# Reshaping a minibinder against a leucine-rich repeat protein

The target is a leucine-rich repeat (LRR) protein from Sphingobacterium alimentarium.

Target sequence: MSANINLKEISLIGGDITTVNLPKSTHVERIQINQTKLSAIDISNSPNLRRLDLEGNNLQSLDVSKNKELRYISVGWNAIKQLAMNKILEDLPSRTAADNATIWIDDRSSGPLGNMVERNEKPNAEAIAKGKSKNWNLFSSTGVL

Starting minibinder: MKRRKIRVERKNGIIEIEFDEDAEPEDLESVDLPPEIKKFILELMKKNGGKIKRLVLEFEEEE

All structures and effects on binding described here are computed, not measured.

## Round 1: N48->H and G49->W

Binder N48, in helix 2, grazes target T18, while G49 in the following loop lies lightly against target D16 and T18. With both swaps, predicted affinity falls sharply, and the starting design remains the incumbent. The variant cannot be placed on the target with confidence. Two rings may overcrowd this turn, but their effects cannot be separated.

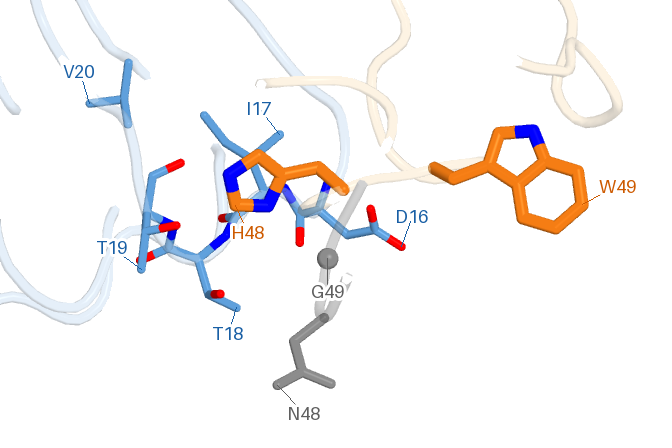
N48->H and G49->W are overlaid on the earlier pose near target D16 through V20, with old side chains gray, new ones orange and target residues blue. Throughout, dashed lines are the polar contacts of just the one model drawn; the text follows the consensus of the predictions, so the two can differ.

## Round 2: V56->W

V56, in binder strand 3, forms a backbone hydrogen bond with target S11. The tryptophan variant scores far below the incumbent. The bond survives, the ring rests against S11, and binder N48 gains a hydrogen bond to target T18. These contacts do not explain the loss.

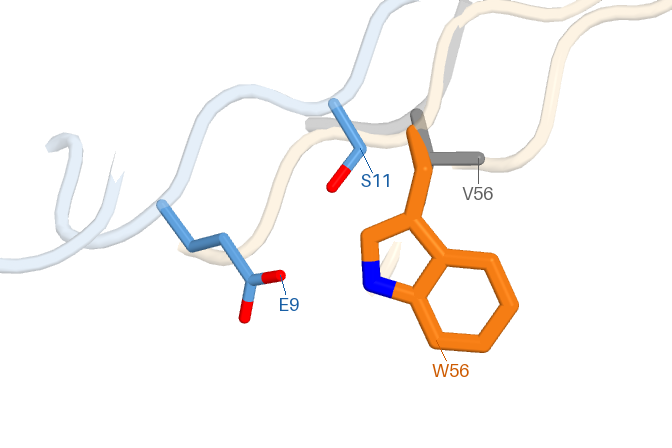
V56->W is shown with target E9 and S11.

## Round 3: L55->Y and E58->K

Both positions lie in binder strand 3. L55 contacts target L12. E58 pairs its backbone with target K8 and E9 and forms a salt bridge with target R30, but sits near the like charge of E9.

This variant is expected to be a much weaker binder and is dropped. K58 forms a salt bridge with E9 in place of the one to R30, and Y55 still meets L12. Binder I52 gains target I17, while binder L44 loses target V20. The larger, more polar tyrosine may disturb this hydrophobic patch, though the round does not isolate it.

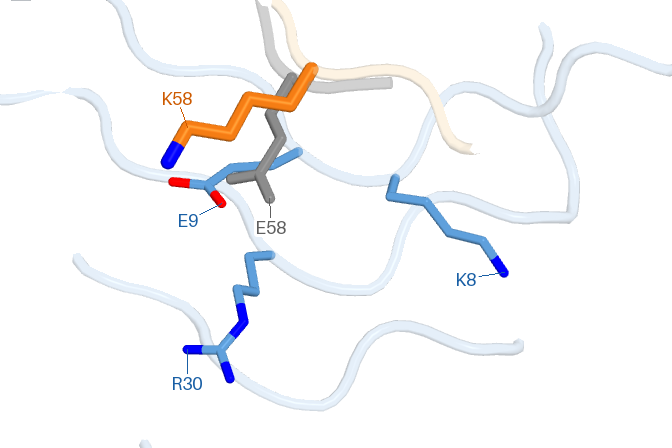
E58->K is shown with target K8, E9 and R30.

## Round 4: F40->Q

F40, in binder helix 2, rests against target M1. Glutamine here brings a steep fall in predicted affinity. Q40 only brushes target L7, and the pose shifts. Despite new contacts elsewhere, binder L44 leaves target L12 and V20, and binder K51 loses its backbone pairing with target D16. The aromatic ring probably helps seat the helix.

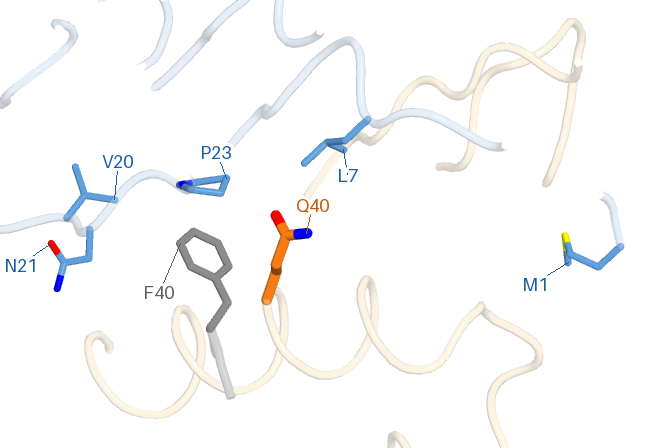
F40->Q is shown with target M1, L7, V20, N21 and P23.

## Round 5: L55->I and E58->K

The incumbent still has L55 against target L12 and E58 between target E9 and R30. Predicted affinity rises with these swaps, and both carry forward into a new incumbent.

I55 keeps the L12 contact, while K58 retains the backbone pairing and turns likely repulsion from E9 into a salt bridge. Either swap could contribute. However, this variant differs from that of round 3 only at position 55, so isoleucine clearly outscores tyrosine there, plausibly because it is compact, nonpolar and suited to a strand.

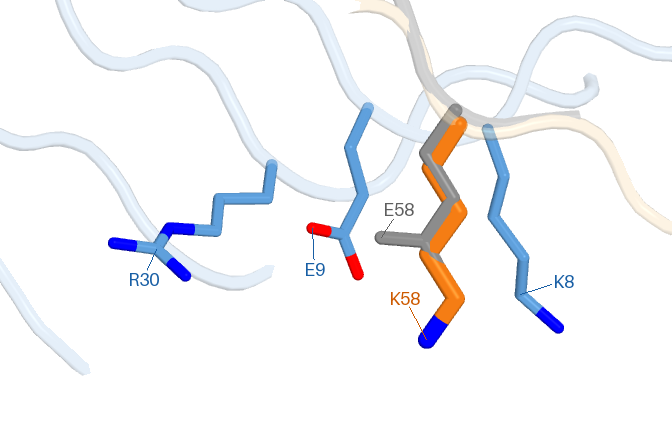
E58->K is shown beside target K8, E9 and R30.

## Round 6: R54->M

R54, in binder strand 3, lies against target I13 and shares a backbone hydrogen bond with it. Predicted affinity is essentially unchanged, so the incumbent stays. M54 loses the packing but keeps the bond, suggesting that the backbone does most of the work.

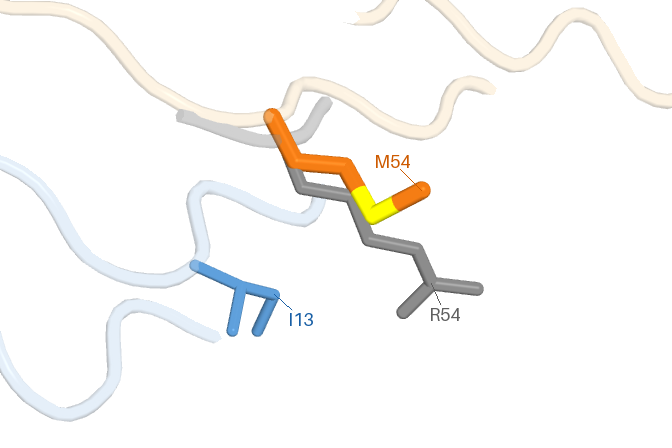
R54->M is shown with target I13.

## Round 7: K58->D

Binder K58 holds the salt bridge to target E9. With aspartate, the design is predicted to bind far more weakly. The backbone pairing persists and a bridge to target R30 returns, but a negative charge again sits beside E9. This single swap suggests that complementing E9 matters more than reaching R30.

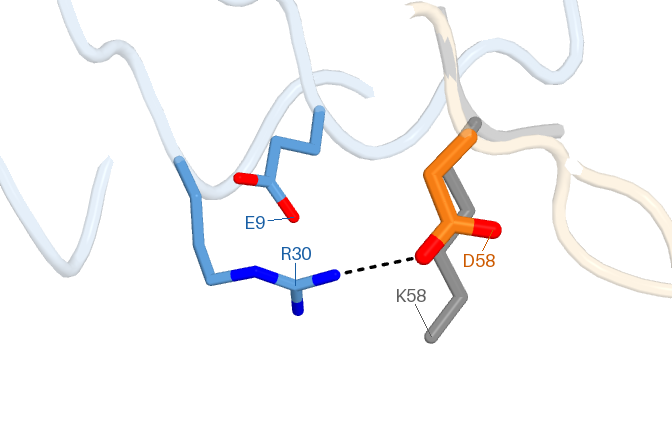
K58->D is shown with target E9 and R30.

## Round 8: K47->P

K47, late in binder helix 2, skims target T19 and N21. The proline variant scores about level with the incumbent and is not adopted. P47 keeps those light contacts, although binder F40 loses target V20 and binder N48 loses its hydrogen bond to the target T19 backbone. Proline often disrupts helices, but may be tolerated this near the end of one.

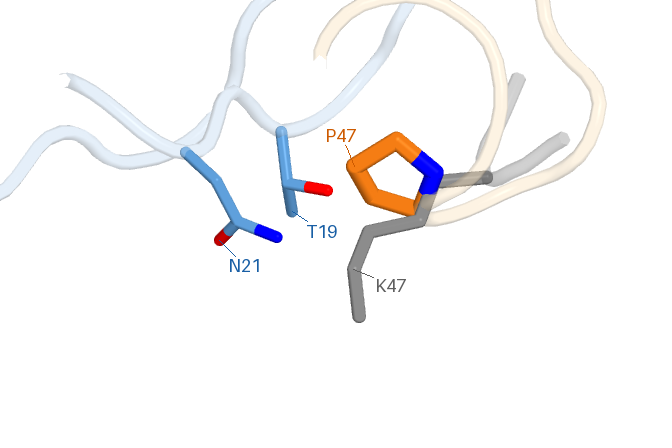
K47->P is shown with target T19 and N21.

## Round 9: L57->Y and E63->Q

L57, in binder strand 3, nestles against target L7 and I10, whereas the terminal E63 has no lasting target contact. Predicted affinity falls a long way, and neither swap is kept.

Y57 reaches the same partners, and Q63 remains unengaged. Helix 2 rearranges its contacts: binder L44 trades target L12 and V20 for P23, and binder F40 trades target V20 for L7. Tyrosine wedging the helix aside is a plausible cause, but it is not tested alone.

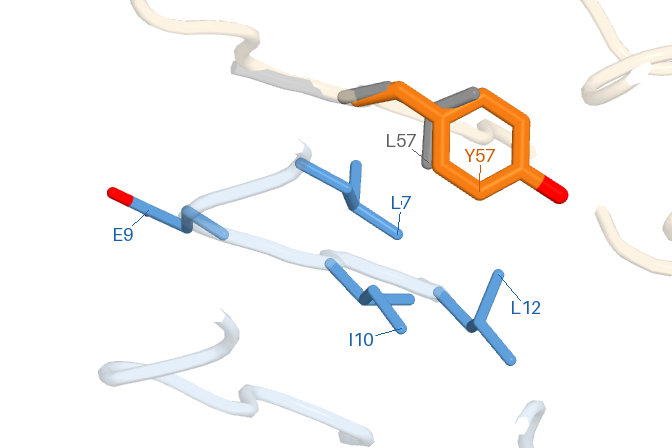
L57->Y is shown with target L7, E9, I10 and L12.

## Round 10: E16->D

Binder E16, in strand 2, makes no steady contact with the target. The aspartate variant is expected to be a stronger binder and becomes the incumbent. The shorter side chain also stays clear of the target, so direct contacts offer no explanation.

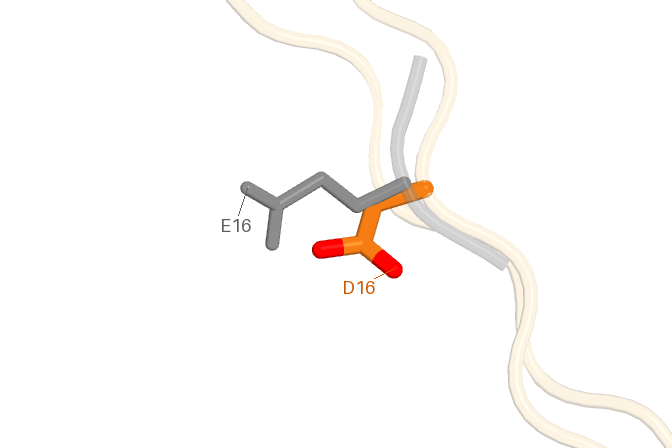
E16->D is shown, with no target residue near enough to draw.

## Round 11: F59->Y

F59, at the end of binder strand 3, touches target N6 and L7. Adding a hydroxyl leaves predicted affinity about where it was, and the incumbent stands. Y59 contacts target I5 and L7, binder E60 forms a salt bridge with target K8, and binder E62 pairs its backbone with target N4. These extra contacts near the binder's tail apparently add little.

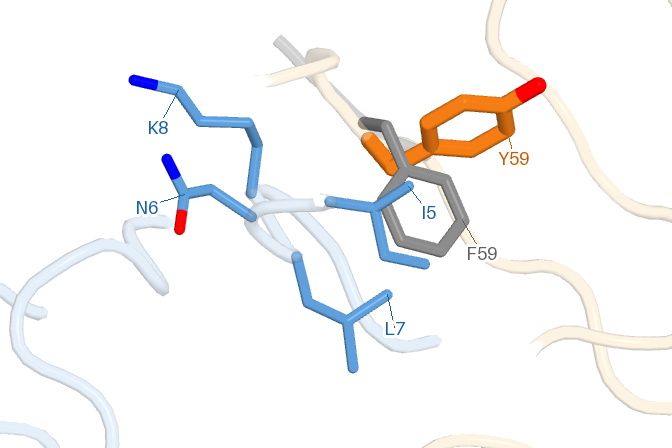
F59->Y is shown with target I5, N6, L7 and K8.

## Round 12: E43->R and K58->R

E43, in binder helix 2, hydrogen-bonds to target N21, and binder K58 bridges to target E9. The double arginine variant scores well below the incumbent, by a large margin. R58 preserves the salt bridge and backbone pairing, but R43 has no stable target partner. Losing the N21 bond may be responsible, although a poorer fit of arginine at 58 cannot be excluded.

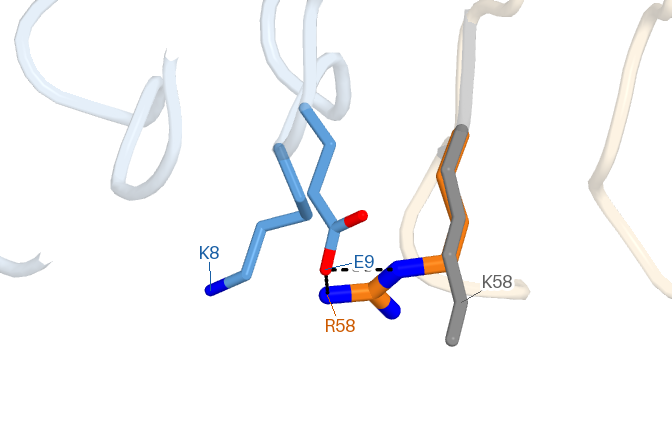
K58->R is shown with target K8 and E9.

## Round 13: N48->H

In the incumbent, binder N48 contacts target I17 and hydrogen-bonds to target T18 and to the backbones of T18 and T19. Histidine is predicted to bind more weakly and is set aside. H48 merely grazes the threonines, and binder L44 and I52 both lose target I17. The small amide seems to fit this loop in a way the ring cannot.

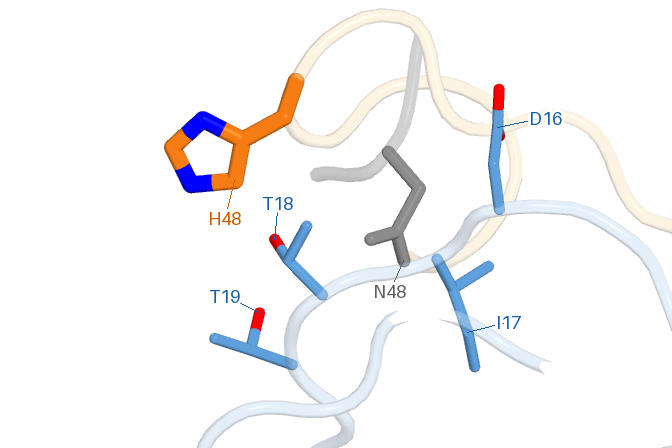
N48->H is shown with target D16, I17, T18 and T19.

## Round 14: F59->L

Binder F59 still lies against target N6 and L7. Leucine makes no appreciable difference to predicted affinity, so phenylalanine stays. L59 meets target I5 and L7, and binder P34 and I37 also reach I5. Hydrophobic cover for L7 appears sufficient, with or without a ring.

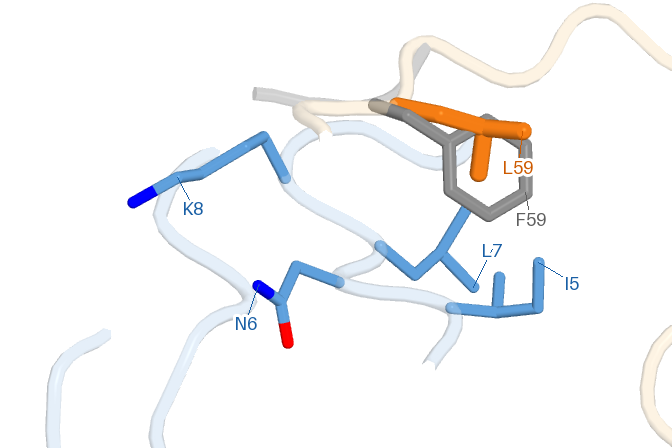
F59->L is shown with target I5, N6, L7 and K8.

## Round 15: E36->Q

E36, in binder helix 2, rests on target A3. Predicted affinity holds steady with glutamine, and the incumbent is retained. Q36 makes only a glancing contact with target I5. The charge here probably matters little.

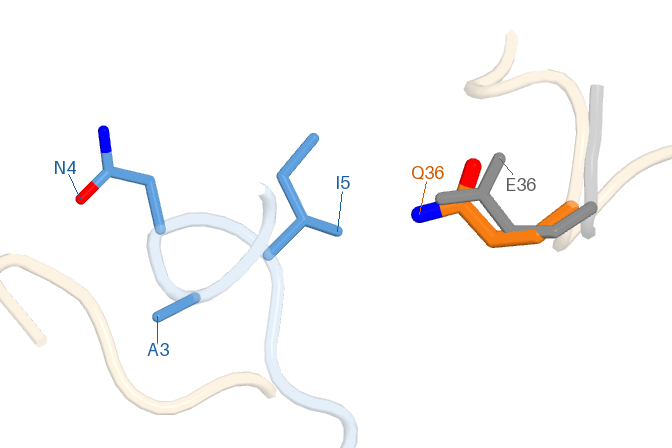
E36->Q is shown with target A3, N4 and I5.

## Round 16: F19->L

Binder F19, in strand 2, has no persistent target contact. The leucine variant scores below the incumbent and is discarded. L19 does not engage the target either, but binder L44 loses target I17 while binder E60 gains a salt bridge to target K8. The smaller side chain may alter the binder's internal packing.

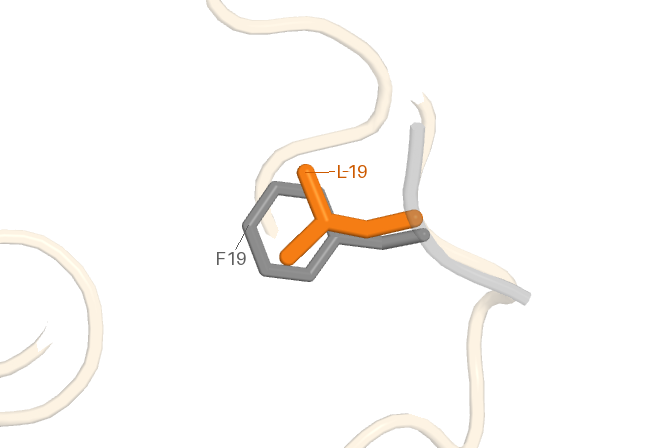
F19->L is shown, with no target residue within drawing range.

## The final design and what the target wants

The best design is the incumbent from round 10, carrying E16->D, L55->I and E58->K. It is predicted to bind more tightly than the starting design, through a confidently modelled interface.

Final sequence: MKRRKIRVERKNGIIDIEFDEDAEPEDLESVDLPPEIKKFILELMKKNGGKIKRIVLKFEEEE

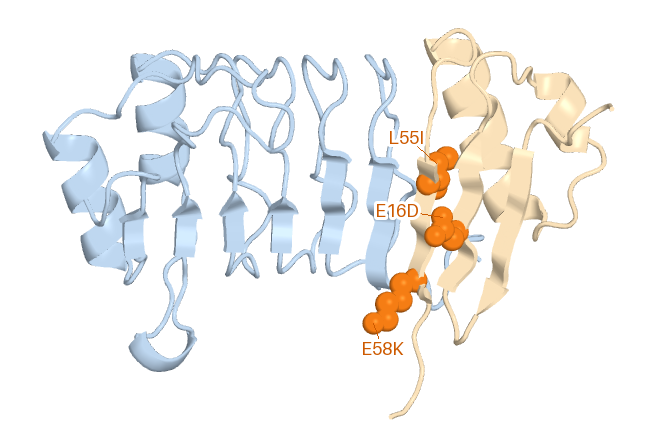
The final complex shows the target in pale blue and the binder in pale orange, with side chains that differ from the start as orange spheres.

The predictions favor a binder strand that pairs with the target's edge, using the backbones of binder R54, V56, K58 and E60 against target I13, S11, E9, K8 and N6. Along that strand, they favor aliphatic side chains at 55 and 57 for target L12, L7 and I10, valine over tryptophan at 56, and lysine at 58 opposite target E9.

On binder helix 2, the favored design keeps aromatic F40 and hydrophobic L44, the latter covering target L12, I17 and V20. Polar E43 and N48 supply hydrogen bonds to target N21, T18 and T19. Binder positions 36, 47, 54 and 59 tolerate the swaps tried, while away from the interface aspartate is preferred at 16 and phenylalanine at 19.

The predictions argue against an acid at 58, glutamine at 40, histidine at 48 and bulky rings at 55 or 56. Tryptophan at 49, tyrosine at 57 and arginine at 43 or 58 are also suspect, though each appears only alongside another swap.